Client: The site on my target, a bacterial death-on-curing family toxin from a type II toxin-antitoxin system, mixes greasy methionines, leucines and a phenylalanine with charged aspartates, lysine and arginine. How does a binder cover the hydrophobic surface without burying charges that have no partner?

Here is the target: MIGLTEAHVIMIHDDVINSNELQGLASDKSLASCIDRIDKRIDYALIGDVYHLAACYAAFIAQAHAFNDANKRTAFAAMDMILALNGIELEYDPVIAGDMIISIVTGQVDENDLAAWLRKQ

And here is my starting 65-residue minibinder: MREAYRRLRRRLREELGFSDEMLRHADVFLEVYVLASGESPDVSPEIIERIASYIMTFVFEANWR

This is the structural model for those sequences.
Amino acid sequence: MIGLTEAHVIMIHDDVINSNELQGLASDKSLASCIDRIDKRIDYALIGDVYHLAACYAAFIAQAHAFNDANKRTAFAAMDMILALNGIELEYDPVIAGDMIISIVTGQVDENDLAAWLRKQ
Amino acid sequence: MREAYRRLRRRLREELGFSDEMLRHADVFLEVYVLASGESPDVSPEIIERIASYIMTFVFEANWR
């Protein structure tokens, strides 16, 4: 399974954020810690498939709020990149996927729920 | 590898009509893909569609936070 580093996530963030939004990393959060949490799940064999891996990036980036703006957008774009990198062909409604990511931030669902939804698409 | 990237970029511009702005975003997608995987993606309908989807969904849909 092919993952993303902190640097890759920042590249995605800087591309998807609009110029009128607040740029950069939040001063009181750590994107590096967010990525390390995913890496540890891989190391402990807690990532079952690519759908689970992609969902972890979406959930952990969105919840960490490590950027000033575009956290959910970055989370969603990172998830999509993980699917592409690992050869997953998926046609999903981006409105529904976005609502799932919002539900993760509000605590209504978790990354396992998102992974299950991705597998059905 | 470098030739596959150039061919994909040329196809995006010439066959699909990508603007210079869209090509800049396609370049970011492709750079992340190459850096993370160590390989250029194949020139295929699948990867072209995924690049277009990335741009339309995540770059041009400014409503997300």
């Amino acid at each position: 399974m092919i993952g993303l580093t902190e640097a890759h996530v920042i590249m995605i963030h800087d591309d998807v954020i609009n110029s009128n939004e607040l740029q950069g990393l939040a001063s009181d959060k750590s994107l590096a810690s967010c990525i390390d949490r995913i890496d540890k799940r891989i190391d402990y064999a807690l990532i079952g498939d690519v759908y689970h891996l992609a969902a972890c990036y979406a959930a952990f980036i969105a919840q960490a709020h490590a950027f000033n703006d575009a956290n959910k957008r970055t989370a969603f774009a990172a998830m999509d990149m993980i699917l592409a990198l690992n050869g997953i062909e998926l046609e999903y409604d981006p409105v529904i996927a976005g609502d799932m990511i919002i539900s993760i931030v509000t605590g209504q669902v978790d990354e396992n729920d998102l992974a299950a939804w991705l597998r059905k698409q | 590898m470098r030739e596959a990237y150039r061919r994909l970029r040329r196809r995006l511009r010439e066959e699909l009509g990508f603007s210079d702005e869209m090509l800049r975003h396609a370049d970011v997608f492709l750079e992340v893909y190459v850096l993370a995987s160590g390989e250029s993606p194949d020139v295929s309908p699948e990867i072209i569609e995924r690049i277009a989807s990335y741009i339309m969904t995540f770059v041009f849909e400014a409503n997300w936070r």

Consultant: We can compare mutants, each made from the running best and judged against it. All structures and binding changes here are computed predictions, with no laboratory measurement behind them. The binder faces the target with its second and third helices and its tail.

Client: Take E31L. Binder Glu31, in the second helix, rests against target Met11. What does leucine do there?

Consultant: It gives a predicted loss. Leu31 still meets Met11, and binder Ala62 picks up target Arg73, so the contacts don't explain it. Perhaps this position prefers a polar side chain.

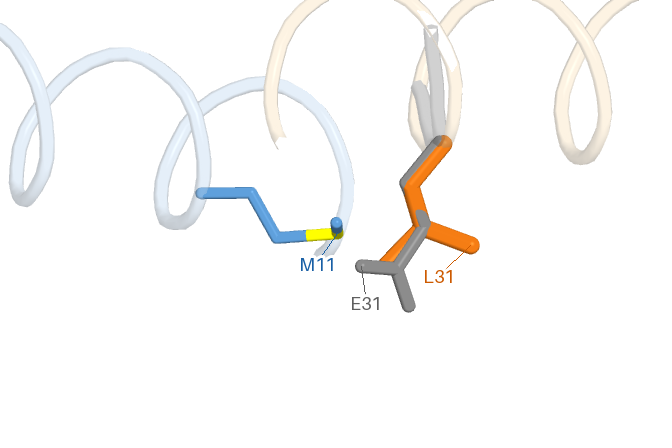
E31L beside target Met11, with the old side chain in gray, the new one in orange and the target in blue. These views use one predicted model apiece and draw its polar contacts as dashes; the description keeps to bonds found in a majority of the models.

Client: What about E31A with L35A? Binder Leu35, a turn beyond Glu31, lies against target His8 and Met11.

Consultant: The pair is predicted to diminish binding. Ala31 only grazes target Met11, and Ala35 keeps just His8. Uncovering the methionine is a plausible cost, though neither substitution can be blamed alone.

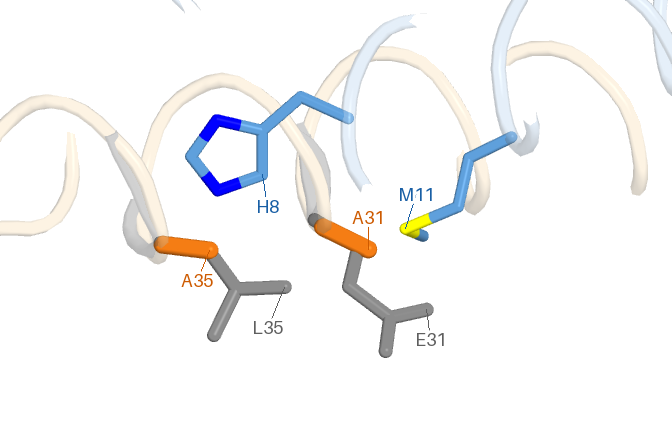
E31A and L35A with target His8 and Met11.

Client: In the third helix, binder Tyr54 hydrogen-bonds to target Asp15 and touches Val16. Suppose Y54F removes its hydroxyl?

Consultant: Predicted binding is about the same. Phe54 gives up both contacts and meets target Ala77, while binder Phe29 gains target Ala84. New packing may offset the missing hydrogen bond. The start remains the running best.

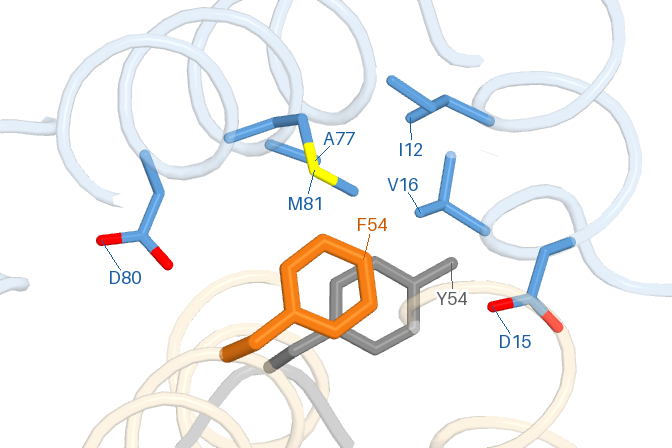
Y54F among target residues including Asp15, Val16 and Ala77.

Client: R65D reverses the charge at the binder's tip, where the backbone of Arg65 hydrogen-bonds to target Lys72. How does it fare?

Consultant: There is no appreciable predicted change. Asp65 forms a salt bridge with target Arg73 and hydrogen bonds to the backbone of target Ala70, Asn71 and Lys72. At an exposed chain end, such bonds may only repay the cost of displacing water and ordering the tail.

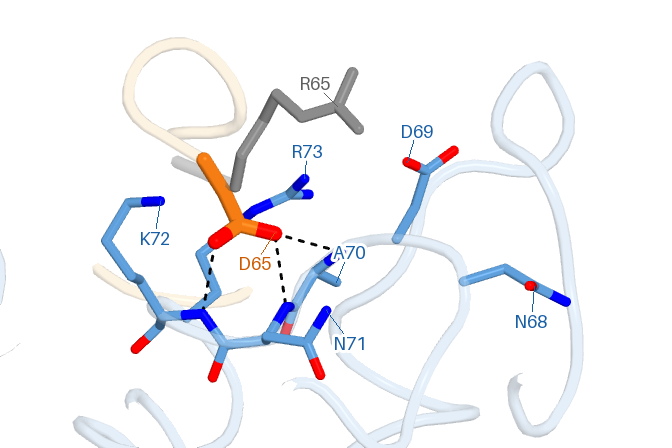
R65D beside the target stretch from Asn68 to Arg73.

Client: And Y33W with A36T? In the second helix, binder Tyr33 sits against target Met81 and Leu85, and binder Ala36 also meets Leu85.

Consultant: That mutant shows a large predicted loss. It has no reliable placement on the target, so its contacts can't be read. A bulkier ring and a branched threonine may crowd a close hydrophobic fit, but their effects can't be separated.

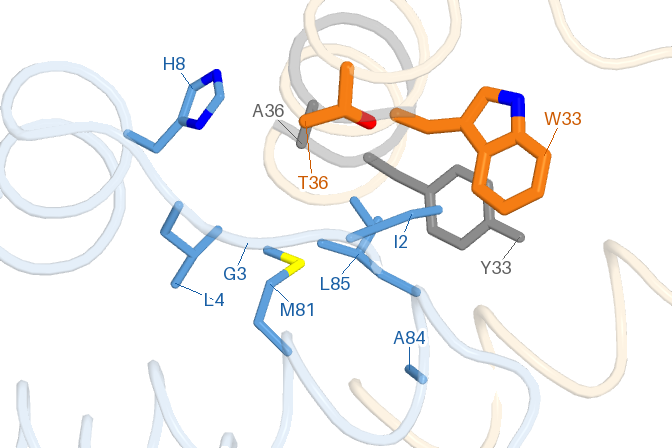
Y33W and A36T with target residues including His8, Met81 and Leu85.

Client: What if Y54F is paired with V28M? Binder Val28, in the second helix, touches target Asp15, the hydrogen-bond partner of Tyr54.

Consultant: Predicted binding holds level. Met28 reaches target Ile12 as well as Asp15, Phe54 meets target Ala77, Asp80 and Met81, and binder Arg24 forms a salt bridge with Asp15. Binder Val32 loses target Ile12, however, so this may be mostly an exchange of contacts.

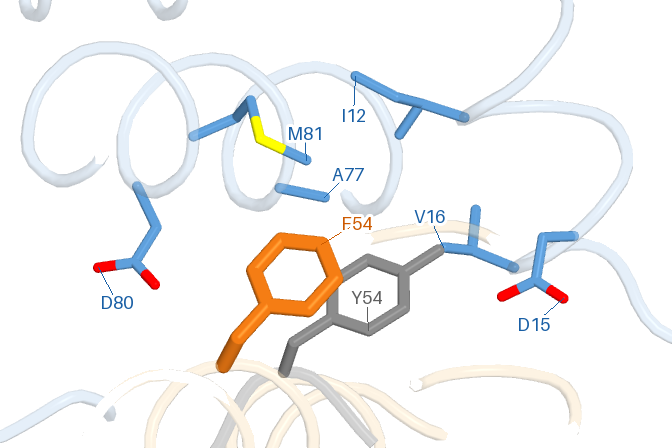
Y54F with target residues including Ala77, Asp80 and Met81.

Client: Consider R2S with F58Y. Binder Arg2, in a loop, has no lasting target contact. Binder Phe58, in the third helix, lies against target Val16, Phe76, Ala77 and Asp80.

Consultant: This is a predicted gain, and both substitutions enter the running best. Neither new residue holds a steady contact. Binder Phe29 and Tyr33 gain target Ala84, while binder Arg50 loses hydrogen bonds to the backbone of target Asp80 and Ile88. The second helix may sit better, but the contacts give no clear explanation, and neither substitution earns the credit alone.

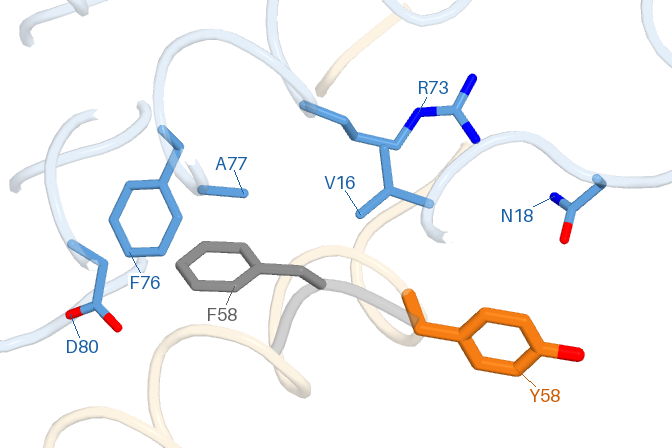
F58Y with target residues including Val16, Phe76, Ala77 and Asp80.

Client: With binder Tyr58 lacking a steady partner, what does Y58Q do?

Consultant: It leaves predicted binding much as it is. Gln58 touches target Phe76, while binder Phe29 loses target Ala84. A ring at this position seems dispensable in this pose, though the running best keeps its tyrosine.

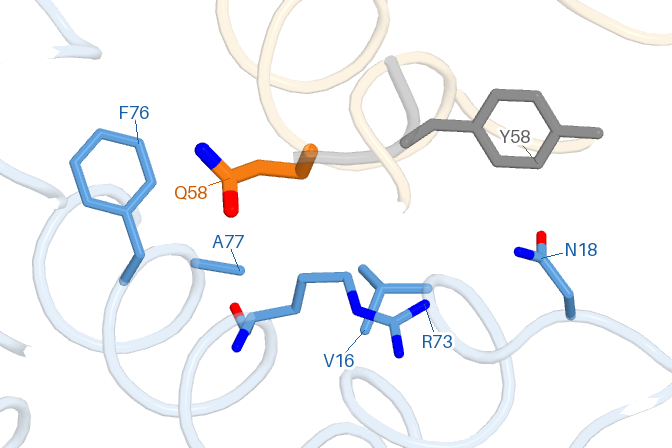
Y58Q with target residues including Arg73, Phe76 and Ala77.

Client: Binder Glu61, in the third helix, just brushes target Arg73. What about E61A?

Consultant: The prediction is essentially unchanged, so Glu61 stays. Ala61 has no persistent contact, and the position is probably too far from the target in this pose to matter much.

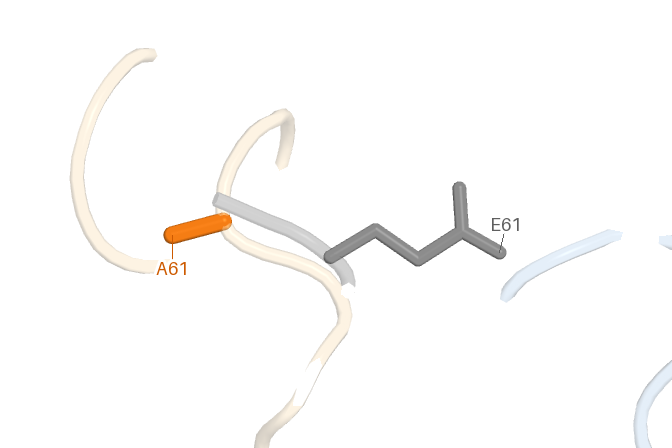
E61A, with the old binder laid onto the new pose and no target residue close enough to draw.

Client: S53P puts proline into the third helix, where binder Ser53 only skims target Phe76, Asp80 and Tyr92. What follows?

Consultant: It is predicted to boost binding greatly, and it joins the running best. Pro53 makes no steady contact itself, but the binder shifts on the target. Binder Ala36 takes over target His8 from binder Val32, binder Tyr54 gains target Asp80, and binder Arg50 meets target Glu89 as binder Glu46 leaves it. Proline lacks the amide hydrogen that a regular helix uses, so it may bend this helix into a better fit. Separating the two glutamates could also relieve repulsion.

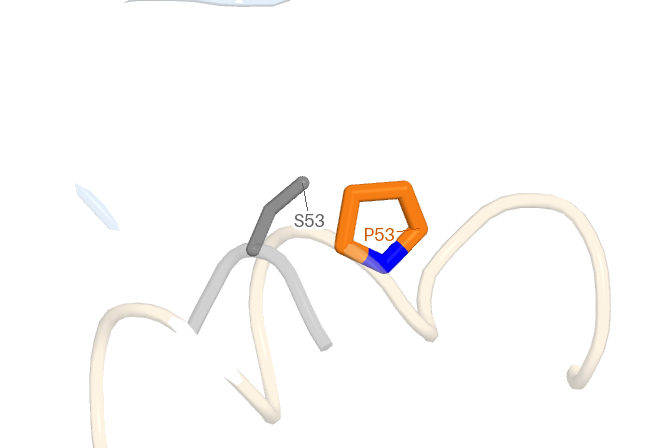
S53P, with the old binder overlaid on the new pose and no target residue near enough to show.

Client: How about V28P with F29L in the second helix? Binder Val28 touches target Asp15, and binder Phe29 covers target Met81 and Ala84.

Consultant: The predicted loss is large, and no trustworthy pose emerges. Proline may distort a stretch that lies directly on the target, and leucine may fail to fill the ring's space. Either or both could be responsible.

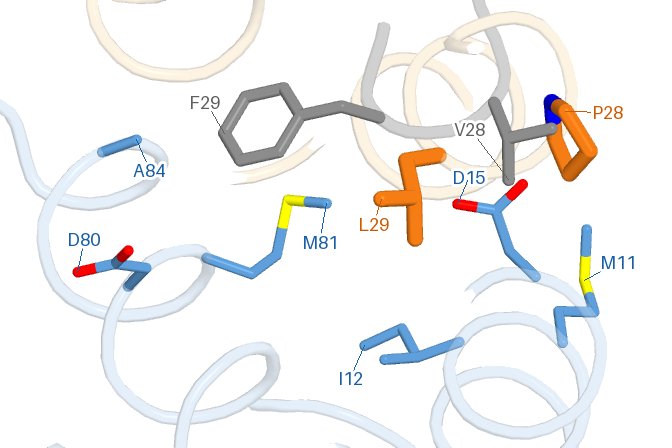
V28P and F29L with target residues including Asp15, Met81 and Ala84.

Client: E31D shortens binder Glu31, which still rests on target Met11. Does the length matter?

Consultant: Predicted binding hardly moves, although Asp31 no longer holds that contact. Since leucine keeps the contact yet fares worse in the starting design, polarity may matter more here than touching the methionine.

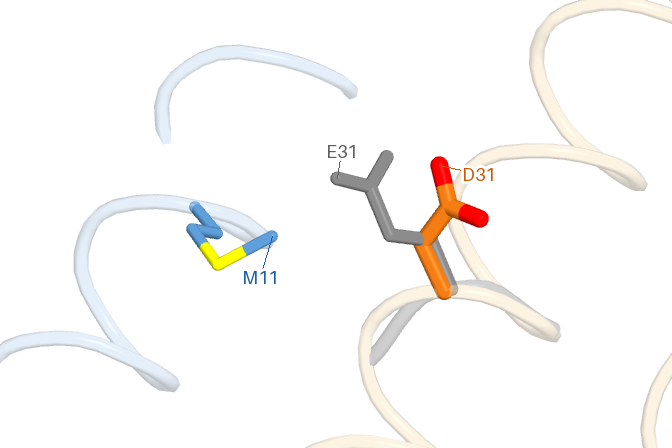
E31D beside target Met11.

Client: Then what of E31Y with R65H? Binder Glu31 meets target Met11, and binder Arg65 now only grazes target Asp99 and Ile102.

Consultant: Together they are neutral in the prediction. Tyr31 brushes target Met11, and His65 brushes target Asn18. Unless the two effects cancel, position 31 doesn't require a negative charge, and tyrosine's hydroxyl may be polar enough.

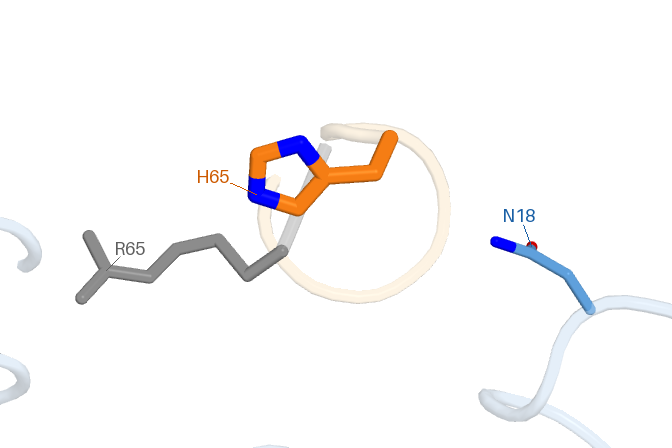
R65H near target Asn18, with the old binder laid onto the new pose.

Client: And R65S alone, replacing that lightly touching arginine with a small polar residue?

Consultant: Neither a gain nor a loss is predicted. Ser65 has no stable partner, which suggests that the arginine's glancing contacts contribute little.

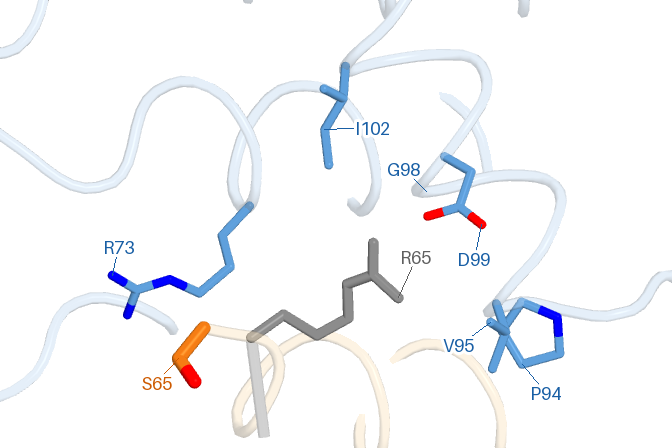
R65S with target residues including Asp99 and Ile102.

Client: R65P swaps the same arginine, near target Asp99 and Ile102, for a residue that restricts the backbone. What happens?

Consultant: Predicted binding stays about level, and Arg65 is retained. Pro65 makes only faint contact with target Arg73. The chain end has no helix to disrupt, which may explain its tolerance.

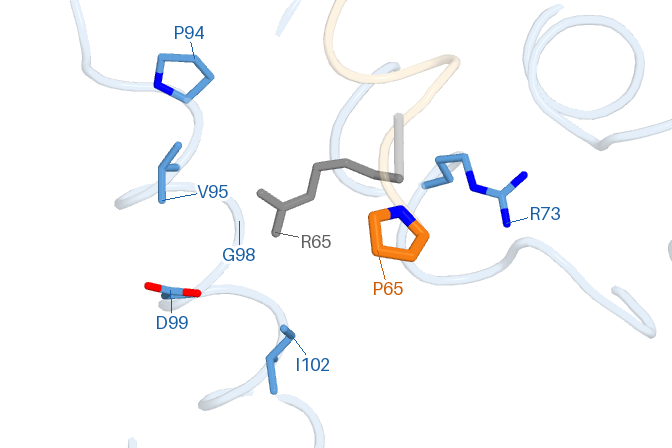
R65P with target residues including Arg73, Asp99 and Ile102.

Client: What does E61A do in the present running best, where binder Glu61 lies against target Phe76?

Consultant: Here it is predicted to boost binding, and it is carried forward. Ala61 nestles against target Phe76 and Ala77. Binder Phe60 also gains Phe76, and binder Tyr58 trades target Val16 for Ile12 and adds a backbone hydrogen bond to target Asp80. The shift accompanying Pro53 apparently brings position 61 onto a hydrophobic surface, where a methyl group suits better than a carboxylate. That would explain why the same substitution is neutral in the earlier pose.

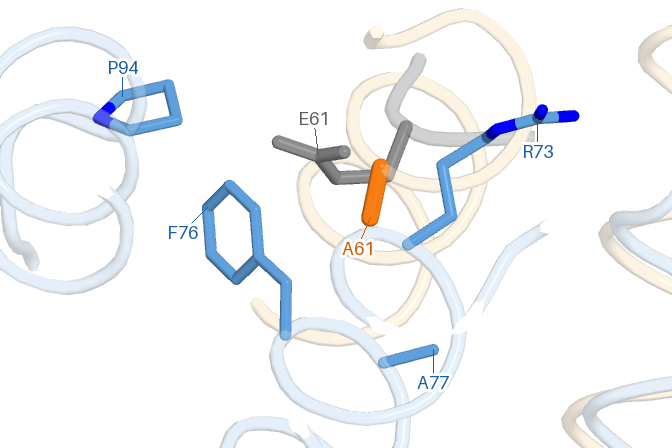
E61A with target Arg73, Phe76, Ala77 and Pro94.

Client: Which design comes out best overall?

Consultant: The one carrying R2S, S53P, F58Y and E61A, with a confidently modelled interface and a large predicted gain over the start. Its sequence is: MSEAYRRLRRRLREELGFSDEMLRHADVFLEVYVLASGESPDVSPEIIERIAPYIMTYVFAANWR

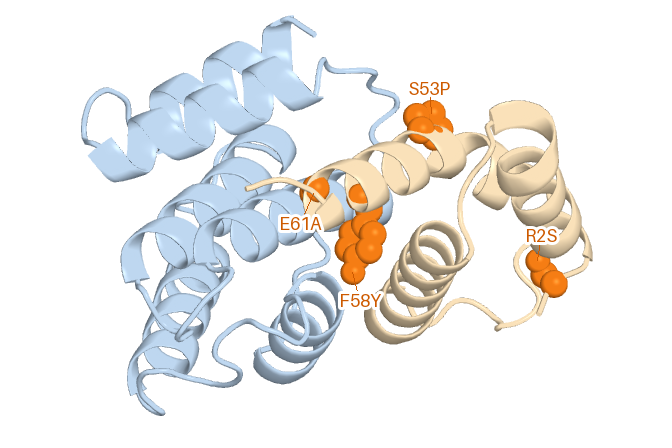
The whole final complex, with the target in pale blue, the binder in pale orange and the side chains that differ from the start as orange spheres.

Client: So what does this target want from a binder?

Consultant: The predictions favor a closely fitted hydrophobic face on the second helix. Binder Phe29, Val32, Tyr33, Leu35 and a small Ala36 together cover target Met11, Ile12, Met81 and Leu85. On the third helix they favor Pro53, apparently to set the pose, and with it a small nonpolar residue at 61. Binder Thr57, Phe60, Ala61 and the tail's Trp64 then surround target Phe76.

The target's polar groups get hydrogen-bonding partners. Binder His25 and Tyr58 bond to target Asp15, and binder Tyr54 to the backbone of target Ile88 and Leu90, though these roles rest on the modelled contacts alone.

The predictions argue against leucine at binder position 31, trimming both 31 and 35 to alanine, enlarging 33 and 36 together, and combining proline at 28 with leucine at 29. Position 65 accepts varied side chains, and extra polar bonds there bring no predicted gain.